A binder that covers a protein surface must repay the cost of stripping water from it. The site considered here, on a CdiI C-terminal domain-containing protein from Actinomycetes, mixed aromatic and aliphatic side chains with charged groups and polar backbone, drawn from helices, strands and loops. The problem was to fit a 112-residue nanobody against the greasy parts without leaving the polar ones unsatisfied. All structures were modeled, so every effect on binding is a prediction and none a measurement.

Target sequence: MDLSYWSIEEYERSWRDSLQVIFEGEERDSCLVASITDPEVSNFIFCWPLYRRGGDVIIQNSIIFLDELERGFNPLEPWSSVRPRLTVDEDGNSISEWRTSASAVRVFLGGC

Starting nanobody: EVQLVESGGGLVQAGGSLRLSCVASGITFGLQFMAWYRQPPGNERDWVATILGGITLYADSVKGRFTVSRDNAKNTLYLQMNSLEPEDTATYYCWDLINEIWGQGTLVTVSS

This is the structural model for those sequences.
């Protein structure tokens, strides 16, 4: 995790917001920003995409490449830059993913 | 299958310290999505702390006194509790988001 651009408090706020997006509908995509550096000096952001599909939440480990975004990256809404879920990357390698439930994500937020 | 076992609880005087352990058996993805909760006697389970990859989030009531750490070689999550107060008396649980499991808990009693 890089702290040269975001403070710890900015990561914490972003994560709470991104997790709450999962509960805005049963088919929602979000992401947790794992590490971000100044977009003026870096082309990529490390993230954990979250794909809600009904009662399931699928988690991947990914990179957002800023030069591939049609619009600029919005640090207040990182979920706007998350790509559709894929299970195989462009090199033909399987993309590692983990499955949990939306109920488990709600417990994780402490919003019982 | 994954199991979580908490230990390290006990009786301690106010102002004292304890370190709790949560040993995971099975696959936990490097303890990347874990949390500590506590349940005071006669009360609901309250969030204490969360570890998400490289960041730890804390409840305001414990911030600055409690520290989460992990030892991936031992598959163990730790909760270091300092400056303990009688209000910290509770059964402490660890929780794994990915496998959706709770441990059995370890009792911490802080006497005045």

Residues are numbered sequentially along each chain, not by an antibody convention. Substitutions were always in the binder, and each mutant was compared with the reference, the best design up to that point. In the starting model, the binder's three CDR loops and neighboring framework met a surface that included target Trp15, Trp48, Trp98 and Phe108.

## Mutant 1: positions 33 and 50

Phe33 to Leu in CDR1, together with Thr50 to Pro in CDR2, weakened predicted binding. Phe33 had packed against target Trp48, Ile59 and Phe108, whereas the smaller leucine reached only Trp48. Proline kept the contact that threonine had made with Phe108. Elsewhere, binder Tyr37 gained a hydrogen bond to the Phe108 backbone and binder Trp47 met target Arg16. The lost aromatic packing was a plausible cause, although proline's constraint on the backbone could also have contributed.

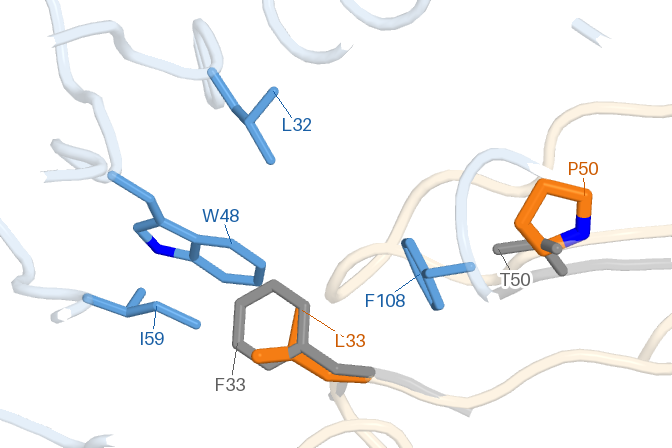
Phe33 to Leu and Thr50 to Pro beside target Leu32, Trp48, Ile59 and Phe108, with old side chains gray, new ones orange and target residues blue. In every panel, a dashed line is a polar contact in that particular model; some don't hold up in repeat predictions, and the text doesn't count them.

## Mutant 2: positions 33 and 54

With Phe33 to Ile and the CDR2 substitution Gly54 to His, the modeled hold on the target loosened. The mutant could not be placed with confidence, so its contacts were unknown. Isoleucine lacks the flat ring that had bridged three hydrophobic residues, and histidine added bulk where glycine had only grazed target Met1 and Trp48. Either might have been responsible.

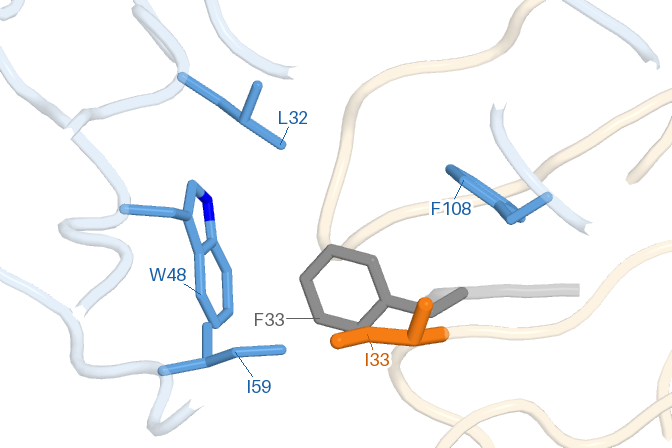
Phe33 to Ile, with target Leu32, Trp48, Ile59 and Phe108.

## Mutant 3: position 29

Phe29 to Glu, placed in CDR1 of the reference, shifted predicted binding favorably. Phenylalanine had packed against target Trp98, while glutamate made only glancing contact with it, so the contacts did not explain the gain. A charged side chain may simply have suited a position near the solvent. This mutant became the reference.

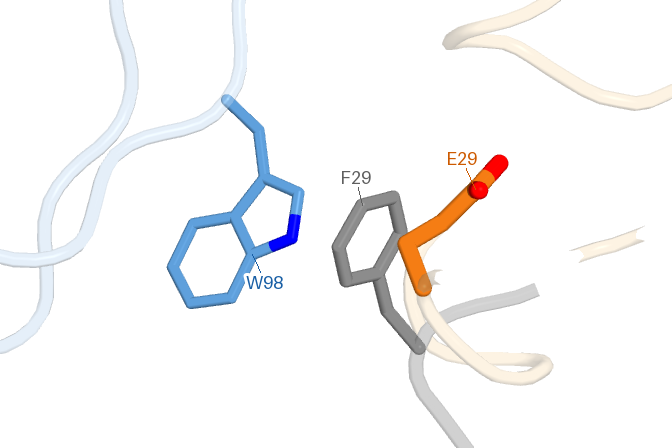
Phe29 to Glu, next to target Trp98.

## Mutant 4: positions 35 and 55

With Ala35 to Asp in CDR1 and Ile55 to Val in CDR2, the computed affinity rose. Alanine had hardly reached target Phe108; aspartate packed against it and formed a hydrogen bond to the backbone of Leu109. Isoleucine had lain against target Trp15 and Ala34, and the shorter valine lay against Met1 and Trp15. Binder Thr50 lost a hydrogen bond to the Phe108 backbone.

Pairing a short polar side chain with loop backbone is a sound way to replace displaced water, but the two substitutions were not tested separately and neither could claim the gain. Both joined Glu29 in the new reference.

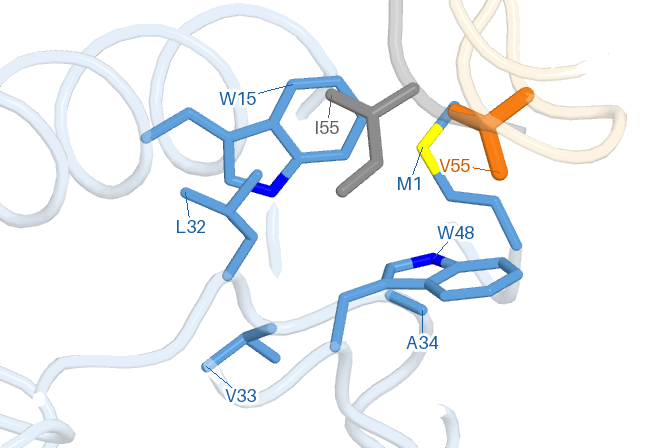
Ile55 to Val, among target Met1, Trp15, Leu32, Val33, Ala34 and Trp48.

## Mutant 5: positions 35 and 100

For Asp35 to Leu with Glu100 to Ser in CDR3, the verdict was a large deterioration in predicted binding. No reliable pose emerged. Leucine's side chain could not reproduce the hydrogen bond to target Leu109. Glu100 had bonded to both the side chain and backbone of target Ser101 while packing on Ala104, and serine was probably too short to do the same. Two polar anchors were thus changed at once, and their shares of the loss remained unknown.

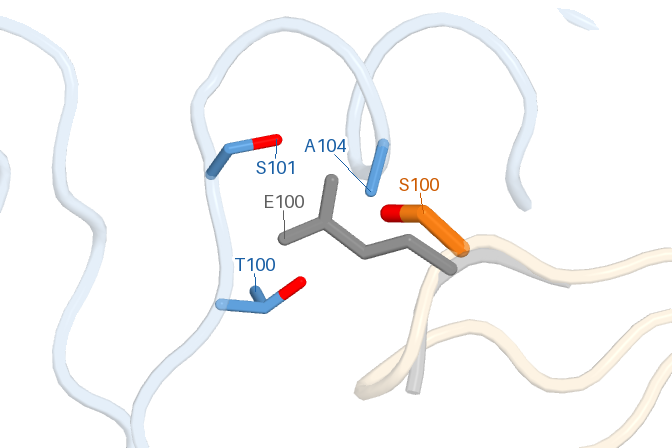
Glu100 to Ser, laid onto the reference pose, with target Thr100, Ser101 and Ala104.

## Mutant 6: position 29

The reversion Glu29 to Phe in CDR1 greatly weakened predicted binding and left the pose uncertain. In the current reference, Glu29 both packed against target Trp98 and made a hydrogen bond to it, which a phenyl ring cannot do. That bond may have mattered here, though glutamate had already been favored before the bond appeared. In both backgrounds, the acid outperformed the aromatic ring.

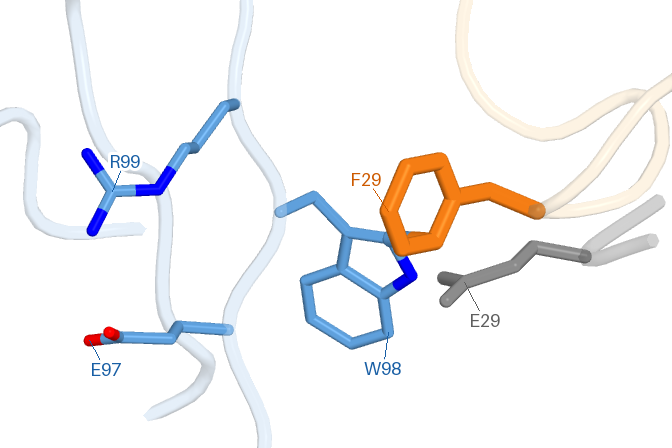
Glu29 to Phe, near target Glu97, Trp98 and Arg99.

## Mutant 7: position 50

With Thr50 to Trp in CDR2, the binder's predicted grip loosened. Threonine had packed on target Phe108 and Leu109. Tryptophan reached Trp15, Arg16, Leu19 and Phe108 and bonded to the Phe108 backbone, while binder Trp47 gained contact with Gly111. However, binder Asp35 lost its hydrogen bond to Leu109, and binder Tyr37 lost both its bond to Gly110 and its packing on Val107. The large ring appeared to gain its own contacts at its neighbors' expense.

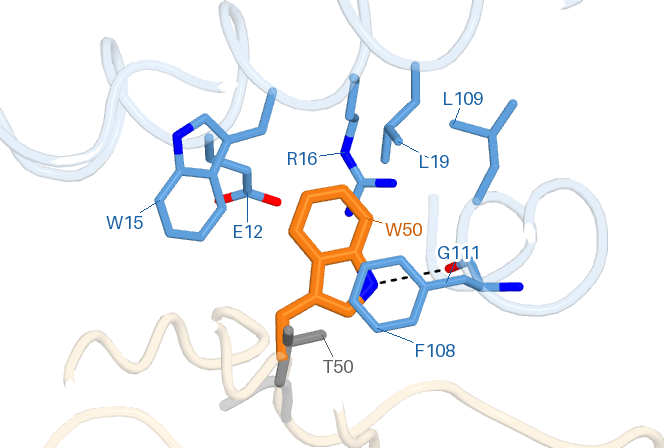
Thr50 to Trp, with target Glu12, Trp15, Arg16, Leu19, Phe108, Leu109 and Gly111.

## Mutant 8: position 58

Tyr58 to Arg, placed in CDR2, shifted predicted binding very unfavorably, and no dependable pose was found. Tyrosine had only brushed target Glu12, so the contacts offered little explanation. It may have supported the binder's own structure. A nearby acid was evidently no guarantee that a positive charge would help.

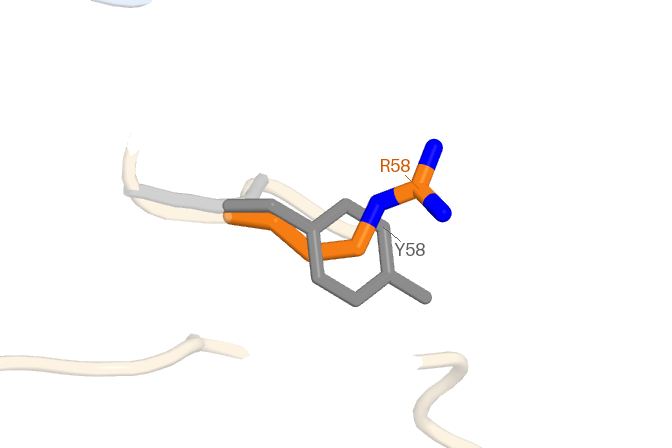
Tyr58 to Arg, laid onto the reference pose, with no target residue close enough to be drawn.

## Mutant 9: position 33

With Phe33 to Arg introduced in CDR1, the computed affinity fell steeply. The model gave no trustworthy placement. In the reference, Phe33 lay against target Trp48, Ile59, Trp98 and Phe108. Arginine can stack on aromatic rings, but here it would probably have buried a charge without an acidic partner. This single substitution supported the view that the pocket favored a broad, uncharged ring.

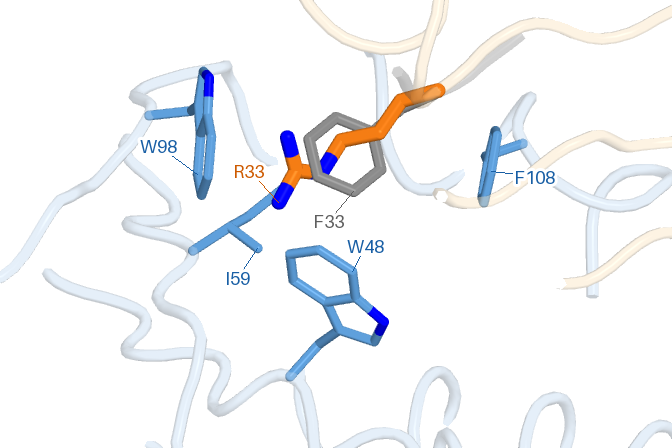
Phe33 to Arg, laid onto the reference pose, among target Trp48, Ile59, Trp98 and Phe108.

## Mutant 10: positions 35 and 51

Asp35 to Leu combined with Ile51 to Phe in CDR2 made predicted binding much worse. Leucine still packed on target Phe108 but lacked the hydrogen bond to Leu109. Position 51 scarcely met Phe108 with either side chain. Binder Tyr37 lost its bond to Gly110, binder Trp47 exchanged Leu109 and Gly110 for Gly111, and binder Glu100 gained a bond to target Thr100.

Both Leu35 mutants had fared badly, consistent with a need for hydrogen bonding there. Each carried a second substitution, however, and Phe51 might have disturbed the binder's core.

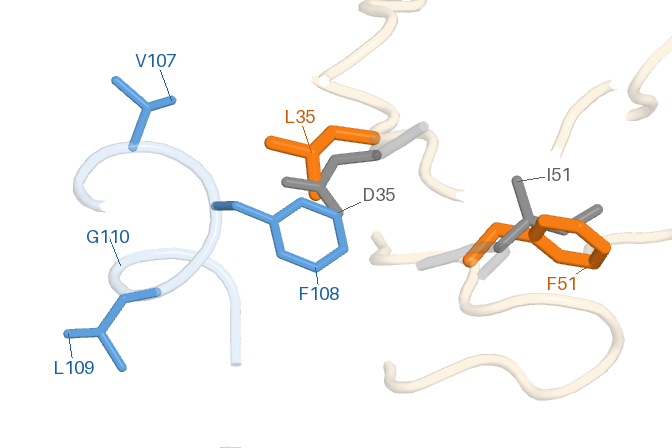
Asp35 to Leu and Ile51 to Phe, with target Val107, Phe108, Leu109 and Gly110.

## Mutant 11: positions 52 and 58

The CDR2 pair Leu52 to Asp and Tyr58 to Gly sharply weakened predicted binding, and the pose could not be established. Leu52 had nestled among target Trp15, Leu32, Trp48 and Phe108, a costly setting in which to desolvate a carboxylate. Glycine, meanwhile, removed the ring near target Glu12, at a position already sensitive to substitution. Both could have contributed.

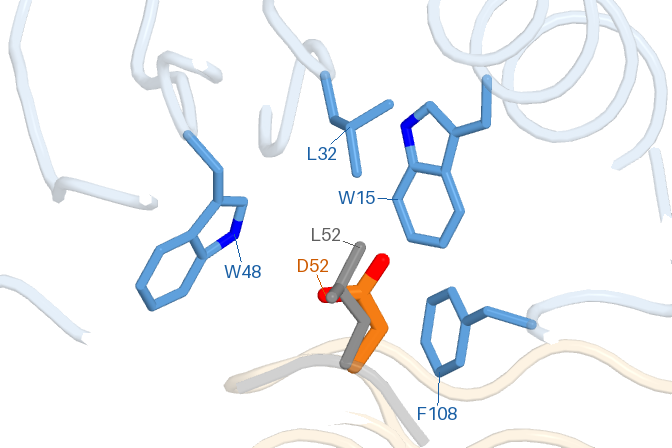
Leu52 to Asp, laid onto the reference pose, among target Trp15, Leu32, Trp48 and Phe108.

## Mutant 12: positions 29 and 33

With Glu29 to Val and Phe33 to Arg in CDR1, the modeled hold slackened greatly. The binder again lacked a credible placement. Valine's side chain could not hydrogen-bond to target Trp98, and arginine brought charge to the aromatic pocket. Since Arg33 alone had caused a large loss, this mutant revealed little about valine.

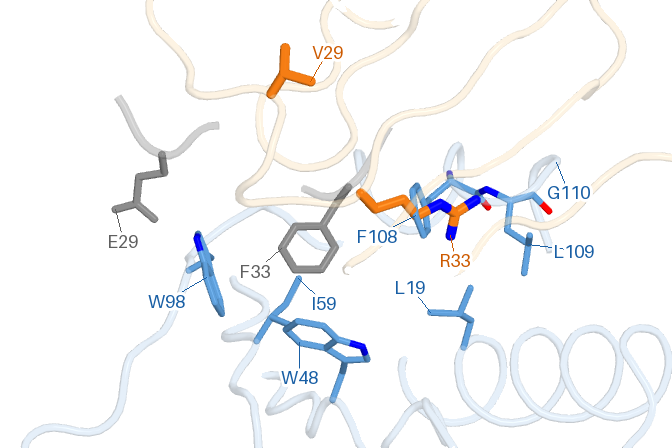
Phe33 to Arg and Glu29 to Val, laid onto the reference pose, with target Leu19, Trp48, Ile59, Trp98, Phe108, Leu109 and Gly110.

## Mutant 13: positions 33 and 53

Phe33 to Leu and the CDR2 substitution Gly53 to Trp, placed in the reference, moved predicted binding far in the unfavorable direction. No pose was convincing. Leucine had earlier covered less of the pocket than phenylalanine. Gly53 had lightly touched target Trp48, and a bulky indole there might have crowded the interface or strained the loop. The two effects could not be separated.

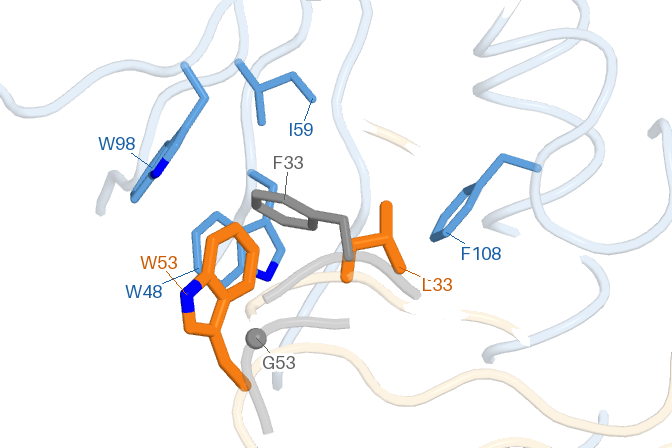
Phe33 to Leu and Gly53 to Trp, laid onto the reference pose, with target Trp48, Ile59, Trp98 and Phe108.

## Mutant 14: position 52

With Leu52 to Met introduced in CDR2, the expected affinity dropped sharply. Methionine retained target Trp15, Leu32 and Trp48 but lost Phe108, and the binder shifted on the target. Binder Asp35, Trp47 and Thr50 all lost their interactions with Leu109. Hydrophobicity alone seemed insufficient: leucine's branched shape probably reached Phe108 and kept the neighboring residues in register.

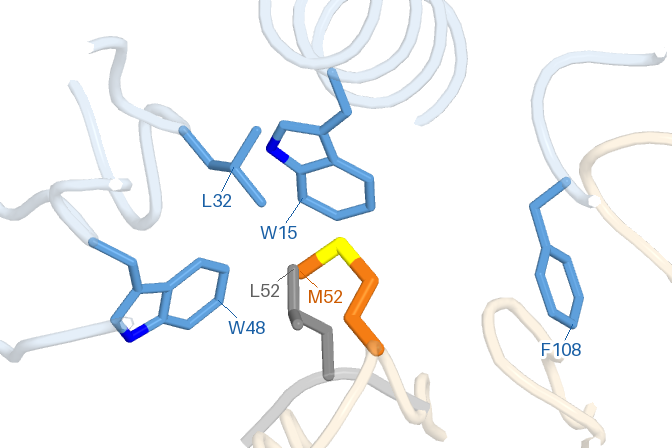
Leu52 to Met, among target Trp15, Leu32, Trp48 and Phe108.

## Mutant 15: position 55

For Val55 to Tyr in CDR2, the result was a severe decline in predicted binding, with no well-defined pose. Valine had fitted against target Met1 and Trp15. Because isoleucine had also been accommodated here, the likeliest inference was that the space suited a compact aliphatic group and could not take a phenol ring.

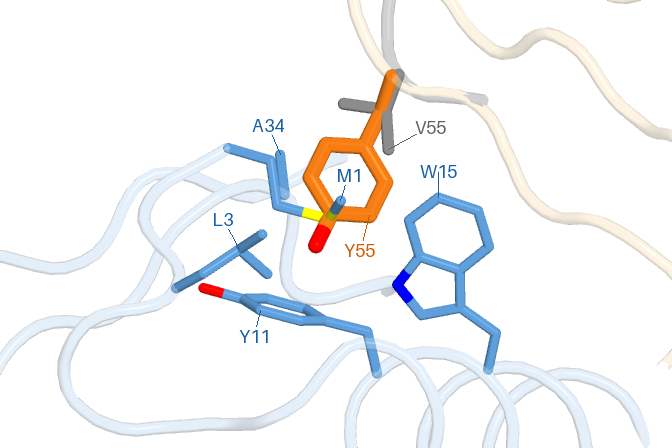
Val55 to Tyr, laid onto the reference pose, with target Met1, Leu3, Tyr11, Trp15 and Ala34.

## Mutant 16: position 50

Thr50 to Arg in CDR2 greatly weakened predicted binding. Arginine packed on target Phe108 and bonded to its backbone but gave up threonine's contact with Leu109. Binder Trp47 traded Leu109 for Gly111, and the hydrogen bonds from binder Asp35 to Leu109 and binder Tyr37 to Gly110 disappeared. Tryptophan had cost the same bonds, suggesting that large residues here disrupted the grip on the target's C-terminal loop.

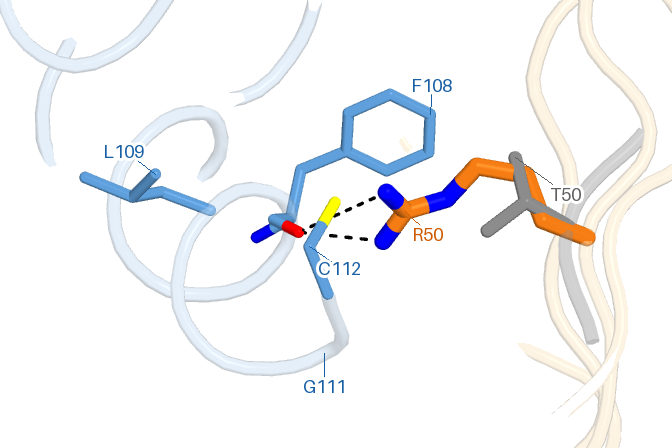
Thr50 to Arg, with target Phe108, Leu109, Gly111 and Cys112.

## The resulting design

The best design was mutant 4, carrying Phe29 to Glu, Ala35 to Asp and Ile55 to Val. Its predicted binding was far better than that of the starting nanobody, and its interface was modeled with confidence.

Final nanobody: EVQLVESGGGLVQAGGSLRLSCVASGITEGLQFMDWYRQPPGNERDWVATILGGVTLYADSVKGRFTVSRDNAKNTLYLQMNSLEPEDTATYYCWDLINEIWGQGTLVTVSS

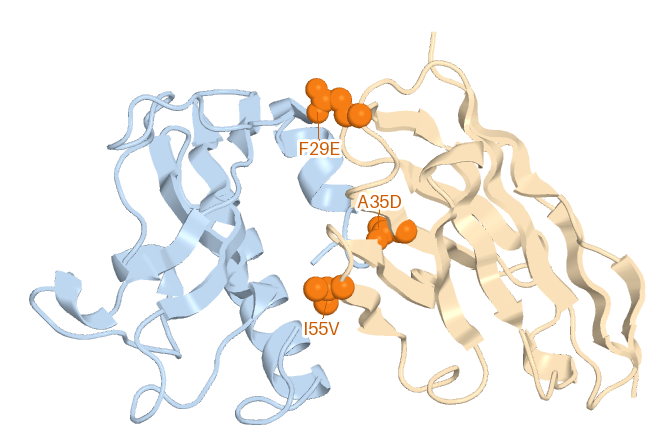
The whole final complex, with the target pale blue, the binder pale orange and side chains that differ from the start shown as orange spheres.

## What the target favored

The predictions favored a closely fitted hydrophobic center. Binder Phe33 supplied a broad ring against target Trp48, Ile59, Trp98 and Phe108, and binder Leu52 a branched chain against Trp15, Leu32, Trp48 and Phe108. A compact aliphatic residue at binder position 55 suited target Met1 and Trp15. Binder Trp95, Leu97, Ile98 and Trp102 extended the packing over target Trp98 and the helix bearing Ala104 and Val107, although they were never varied.

Around this center, the best model placed hydrogen-bonding side chains: binder Glu29 at target Trp98, Asp35 at the Leu109 backbone, Tyr37 at the Val107 and Gly110 backbone, and Glu100 at Ser101. Of these, only Glu29 was tested alone. The predictions also favored keeping the small Thr50 and the peripheral Tyr58. They disfavored charge in the hydrophobic pocket, methionine at position 52, bulk at positions 50 and 55, and new contacts gained at the expense of the hydrogen bonds to the target's C-terminal loop.